The binder covers a largely helical surface of a putative bacterial DNA alkylation repair enzyme, where methionines and aromatic rings lie among charged side chains. The binder is a 94-residue miniprotein. All structures and outcomes here are computed predictions, and none comes from an experiment.

Target sequence: MKDFDRCIRMLDEFLPYVDNWATCDQMTVRMFRKNTDRLLPHVRRWLDSDHTYTVRYAIGCLMNCYLDDEFRGEYPQMAAHADNGEYYVSMMTAWYFATALAKQYDAAIPFIEQRRLRPETHRRTIQKAIESFRITDQQKQYLRTLR

Starting binder sequence: MSEEDEELKAEVRKLLEEAAKKNETNSELMKIMRKIFKLFDDNNVSKKRQKEILESLMDEFESEGSSDAIKIIVIILLESLDDEELYDLIMSAN

A model of the two together, with the target as the first chain:
């Protein structure tokens, strides 16, 4: 409880100063996986930020904490909506959707079939999924047809 | 690391552990982070050596399974070594 609120406060203060993807990706908080209901309002708020690495961090939270048992069907649209076309946001969105294709295929595949992602994110998603050992060869073959 | 760097690392570790336990506001956090940077300044520690000391502590905290809070503090300190605006914010905080 107390440590969770402390981590949120520190992230809110210092994420705006993050200016590179490596620092952003290293700011992991292990307890978020066990506190997903408390975390979600903060993820929603971070997704609305104008700051590239704050948005990237939030999409990373969706990927790390909300693709297993806590998954809900609205989450992929939240990630897609947050993708504003900036390079490092697009890369994390692509990573999110490639992971979602592995873990929540039925929820993720319509985004690819219906071309619901920005063109660059669409291409990056398929490239990441094809490179993944978690995606079956049959799925990879199908994804190649959707480039 | 030198004997001098190991002694300094121990002092920084003590301050980080205090920060993780007593950090109830961002002002309190910045006060302790400022103490760490003043300790480096008082000992004429180059930014390269500061980075090495902090990275060494991060490795130890990861291997020990330390709290998320202490690791985030170390990351903030490391970022401030390359971010003059953030460093100045920490050093000017009351």
């Amino acid at each position: 409880m107390k440590d969770f609120d402390r981590c949120i406060r520190m992230l809110d203060e210092f994420l705006p100063y993050v200016d590179n993807w490596a620092t952003c990706d290293q700011m992991t908080v292990r307890m978020f996986r066990k506190n997903t209901d408390r975390l979600l309002p903060h993820v929603r708020r971070w997704l609305d930020s104008d700051h590239t690495y704050t948005v990237r961090y939030a999409i990373g939270c969706l990927m790390n904490c909300y693709l297993d048992d806590e998954f809900r069907g609205e989450y992929p649209q939240m990630a897609a909506h947050a993708d504003n076309g900036e390079y490092y946001v697009s890369m994390m969105t692509a990573w999110y959707f490639a992971t979602a294709l592995a873990k929540q295929y039925d929820a993720a595949i319509p985004f690819i079939e219906q071309r619901r992602l920005r063109p660059e994110t669409h291409r990056r998603t398929i490239q990441k999924a094809i490179e993944s050992f978690r995606i079956t060869d049959q799925q990879k073959q199908y994804l190649r047809t959707l480039r | 690391m030198s004997e001098e760097d190991e002694e300094l690392k121990a002092e920084v570790r003590k301050l980080l552990e205090e920060a993780a336990k007593k950090n109830e506001t961002n002002s309190e956090l910045m006060k302790i982070m400022r103490k760490i940077f003043k300790l480096f300044d008082d000992n004429n520690v180059s930014k390269k050596r500061q980075k090495e000391i902090l990275e060494s502590l991060m490795d130890e905290f990861e291997s020990e399974g330390s709290s998320d809070a202490i690791k985030i503090i170390v990351i903030i300190l490391l970022e401030s070594l390359d971010d003059e605006e953030l460093y100045d914010l920490i050093m000017s905080a009351n």

At the outset, binder helices 2, 4 and 5 cover the target's M10, F14, Y17 and M27, while the loop after helix 1 meets its R6 and R9. Each new design modifies the working design, the best one so far.

L86Y, in helix 5, is predicted to destabilize the complex. The leucine packs against the target's F14 and Y17, whereas the tyrosine design cannot be placed reliably on the target. A larger, rigid ring may not fit beside those two aromatics.

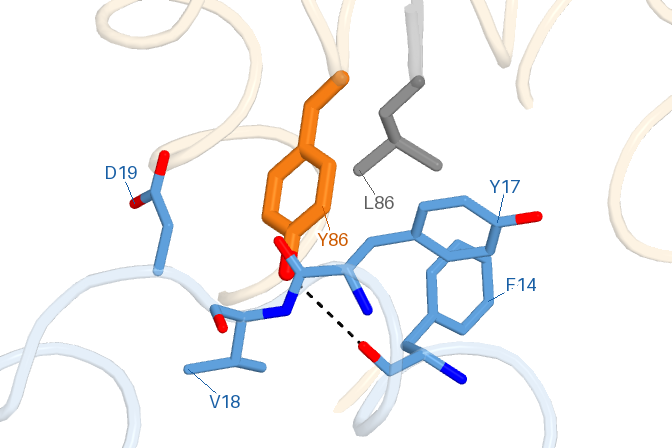
L86Y near target F14, Y17, V18 and D19, with the old side chain gray, the new one orange and target residues blue. Only one of the repeated predictions is pictured each time, with dashes for its possible hydrogen bonds; a bond that most other predictions lack is treated as absent in the text.

With D68F, in helix 4, computed binding goes down. The aspartate rests against target V29 and R30 and hydrogen-bonds to the backbone of R30 and M31. Phenylalanine has no side-chain atoms able to make those bonds, a plausible reason why no dependable binding mode emerges.

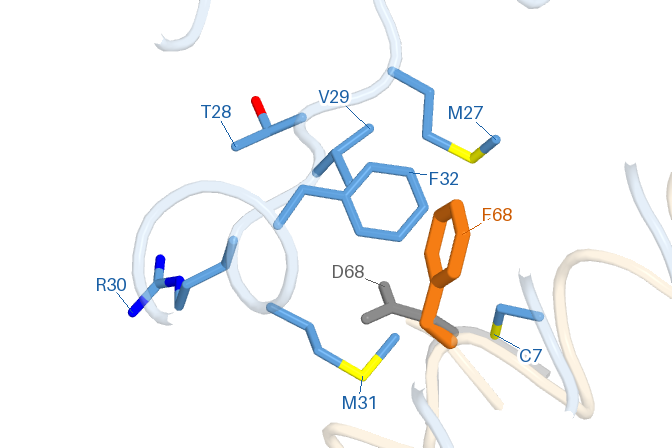
D68F beside target C7 and the stretch from M27 to F32.

T25W, in the loop before helix 2, is inferior by the score. The threonine only grazes target R9, and the tryptophan design has no trustworthy placement. With so little to lose, the contacts do not explain the result.

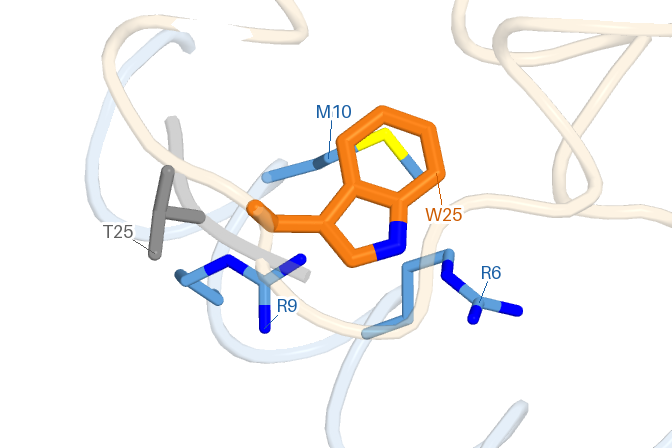
T25W laid onto the working design's pose, near target R6, R9 and M10.

A20M in helix 1 and E85D in helix 5 are together predicted to be harmless, though no better. Position 20 keeps its hydrogen bond to target R6, which uses the binder's backbone, while the shorter D85 all but loses the packing on target Y17. Elsewhere, binder M33 gains contact with target F14, and binder N23 and N26 lose their hydrogen bonds to R9. The working design stays unchanged.

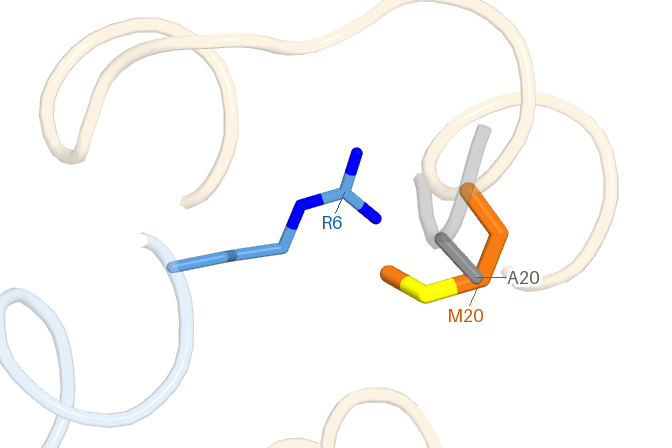
A20M next to target R6.

The pairing of N23W, in the loop after helix 1, with L86F is predicted to impair binding. N23 hydrogen-bonds to target R6 and R9, and L86 packs on F14 and Y17, but with two bulky rings in their places the binder's position becomes uncertain. Either edit could be responsible.

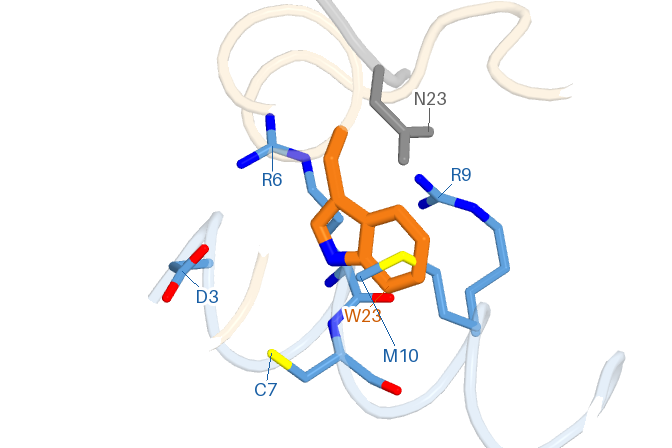
N23W laid onto the working design's pose, among target D3, R6, C7, R9 and M10.

E24K, in the same loop, is predicted to be harmful. The glutamate forms salt bridges with the target's K2 and R6. Lysine would bring a positive charge to this already positive patch, which may be why the model finds no convincing arrangement.

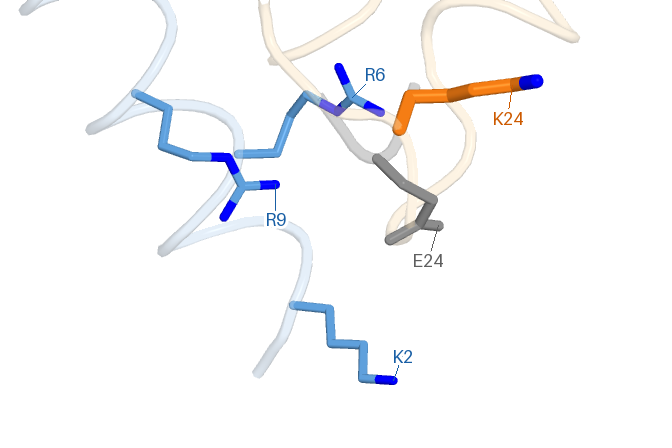
E24K with target K2, R6 and R9.

Computed binding falls with D68Y. The aspartate's hydrogen bonds to the backbone of target R30 and M31 give way to an unresolved interface. Tyrosine does have a polar hydroxyl, but it probably sits too far out to substitute.

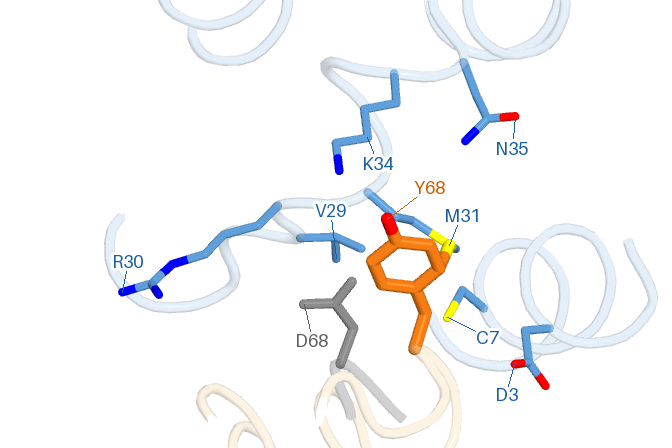
D68Y near target D3, C7, V29, R30, M31, K34 and N35.

E24D combined with N26Q, in helix 2, is inferior by the score. E24 pairs with target K2 and R6, and N26 hydrogen-bonds to R9 and E13; the new design yields no reliable contacts to compare. Both edits preserve the chemical group while changing its reach, so length may matter at one or both sites.

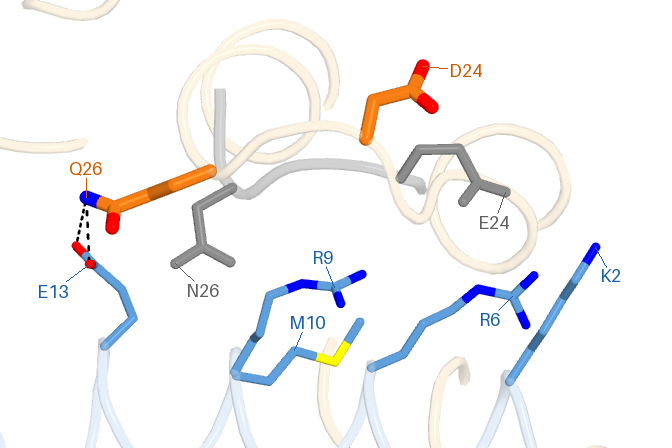
E24D and N26Q with target K2, R6, R9, M10 and E13.

D68E is predicted to destabilize the complex. It keeps the negative charge, yet the binder again fails to settle into a clear position. Taken with the two aromatic replacements, this suggests that the backbone of target R30 and M31 needs a carboxylate held at aspartate's short distance.

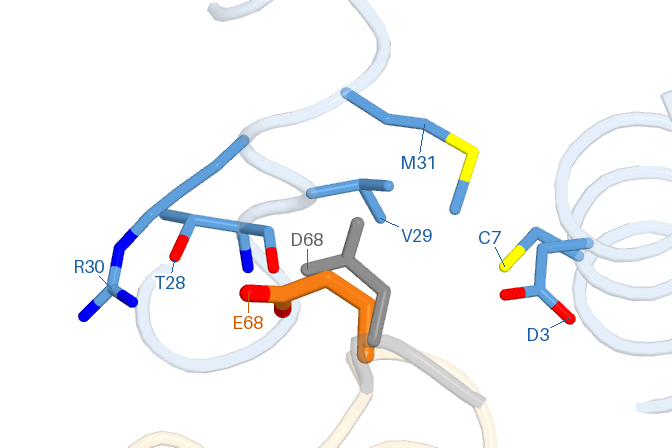
D68E beside target D3, C7 and T28 to M31.

D82T, at the end of helix 4, is predicted to improve binding. Neither side chain touches the target consistently. Elsewhere, binder M33 gains packing on target F14, while the salt bridge from E24 to R6 and the hydrogen bond from N26 to R9 disappear. These shifts offer no clear explanation, so the effect may be indirect. T82 joins the working design.

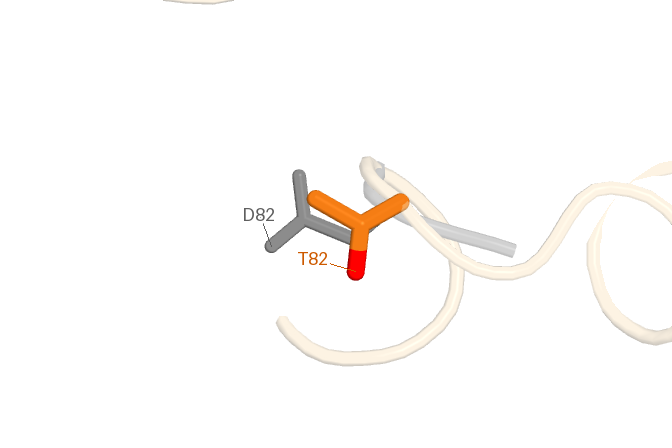
D82T, with no target residue close enough to be drawn.

With D83N, in the loop before helix 5, and L89R, within that helix, computed binding goes up sharply. D83 lies close to the like-charged target D19, whereas neutral N83 hydrogen-bonds to the backbone of Y17. R89 retains the leucine's packing on Y17 and adds a salt bridge to target E13. Binder K21 also gains a backbone hydrogen bond to R6, and binder I72 trades contact with C7 for M27.

Relieving a repulsion and adding an attraction could both contribute, and this design cannot separate them. Both edits are carried forward.

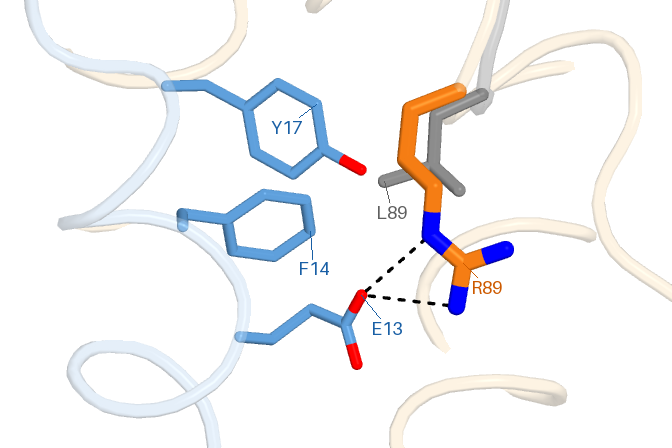
L89R alongside target E13, F14 and Y17.

R89W is predicted to impair binding severely. Tryptophan packs on target E13 and Y17 but cannot form arginine's salt bridge. Among other shifts, binder M30 loses its packing on E13 and F14. Since leucine, arginine and tryptophan all reach Y17, arginine's distinctive contribution appears to be its charge.

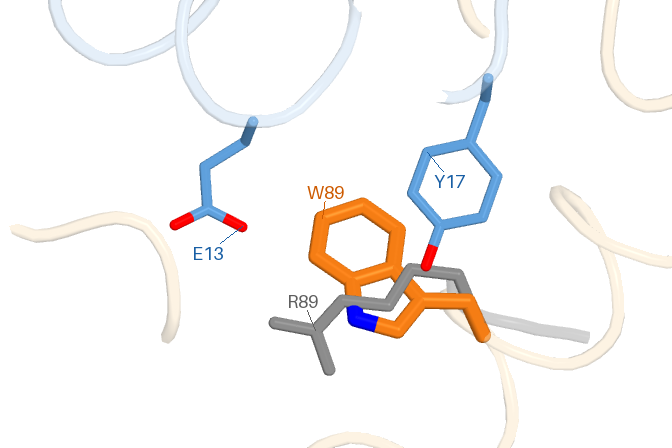
R89W against target E13 and Y17.

I72L, in helix 4, is predicted to be helpful. In the working design, the isoleucine packs on target M10, M27 and V29. Leucine keeps both methionines and gives up V29 for C7 and L11, while binder I76 gains contact with M10. The two side chains are isomers, so moving the branch farther from the backbone probably gives a better fit to this nonpolar hollow. L72 enters the working design.

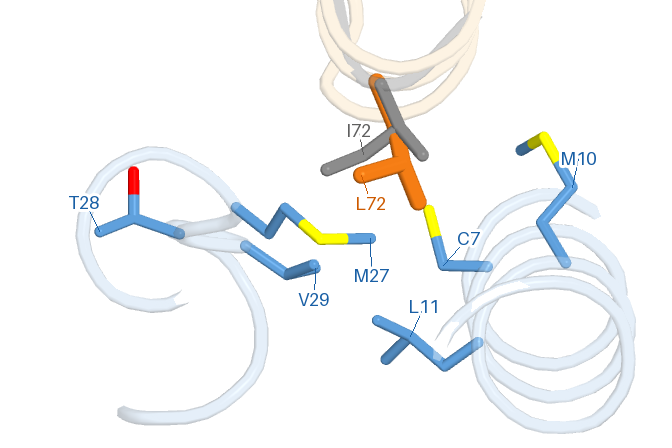
I72L among target C7, M10, L11, M27, T28 and V29.

L72D together with I76L, both in helix 4, is far inferior by the score. D72 still touches target M27 and makes hydrogen bonds to T28, but it abandons C7, M10 and L11. L76 keeps F14 and exchanges M10 for M27, and binder M33 loses F14. The new hydrogen bonds probably cannot repay the cost of lost packing and a charge in nonpolar surroundings, although each edit's share is unknown.

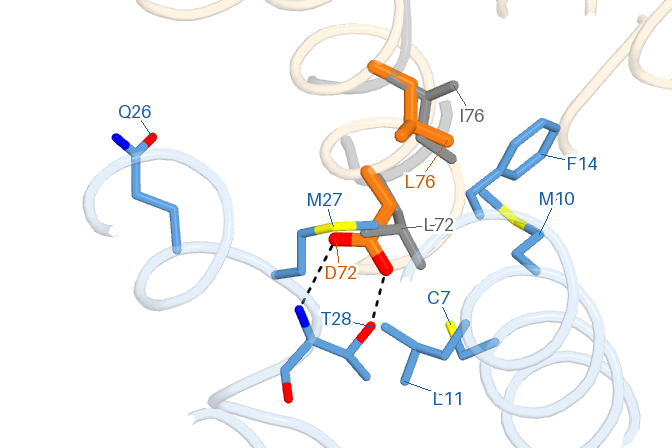
L72D and I76L with target C7, M10, L11, F14, Q26, M27 and T28.

N83K is predicted to destabilize the complex greatly. The asparagine's hydrogen bond to the backbone of target Y17 is lost, and lysine merely brushes D19, N20 and T23, forming no salt bridge. Binder E79 also loses a hydrogen bond to N20, and I76 its packing on M10. Of the three side chains tried here, only asparagine makes the backbone bond, which seems to count for more than an opposite charge near D19.

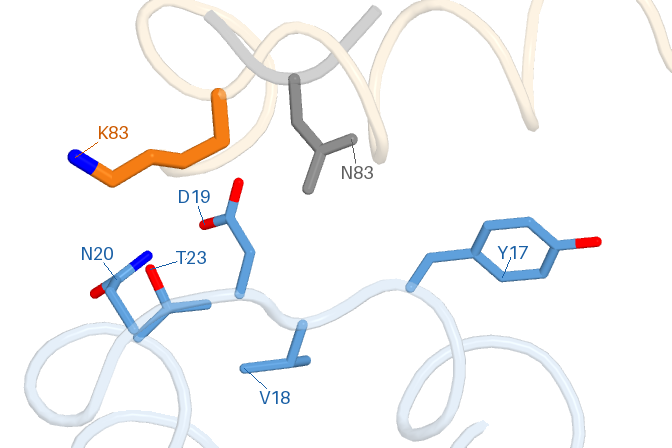
N83K near target Y17, V18, D19, N20 and T23.

The best design overall carries I72L, D82T, D83N and L89R. It has a confidently modelled interface and is predicted to bind far better than the starting design.

Final binder sequence: MSEEDEELKAEVRKLLEEAAKKNETNSELMKIMRKIFKLFDDNNVSKKRQKEILESLMDEFESEGSSDAIKLIVIILLESLTNEELYDRIMSAN

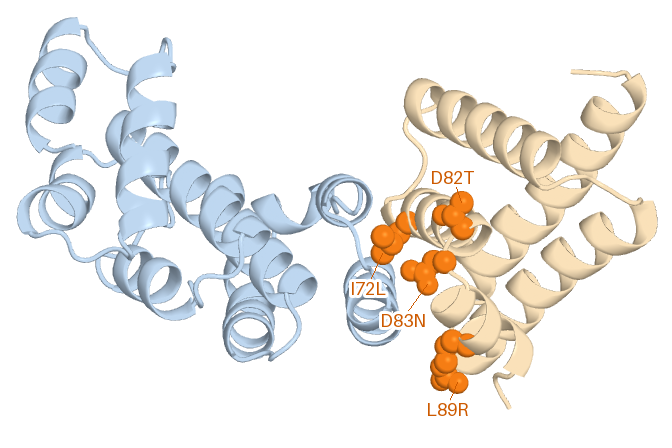
The final complex, with the target pale blue, the binder pale orange and the side chains that differ from the start shown as orange spheres.

Against this target, the predictions favor a nonpolar center with closely fitted polar contacts around it. Binder L29, M30, M33, L72, I73, I75, I76 and L86 cover the patch formed by target M10, F14, Y17 and M27, with leucine preferred over isoleucine at 72. At the rim, they favor aspartate at 68 for the backbone of R30 and M31, asparagine at 83 for the backbone of Y17, and arginine at 89 to pair with E13 while packing on Y17. E24 and N26 are best retained opposite the target's R6, R9 and E13, and threonine is preferred to aspartate at 82 for reasons that remain unclear.

The predictions argue against aromatic rings at binder positions 25, 68, 86 and 89, lysine at 24 or 83, and even a slightly longer acid at 68. On the weaker evidence of paired edits, they also discourage tryptophan at 23 and a charge at 72.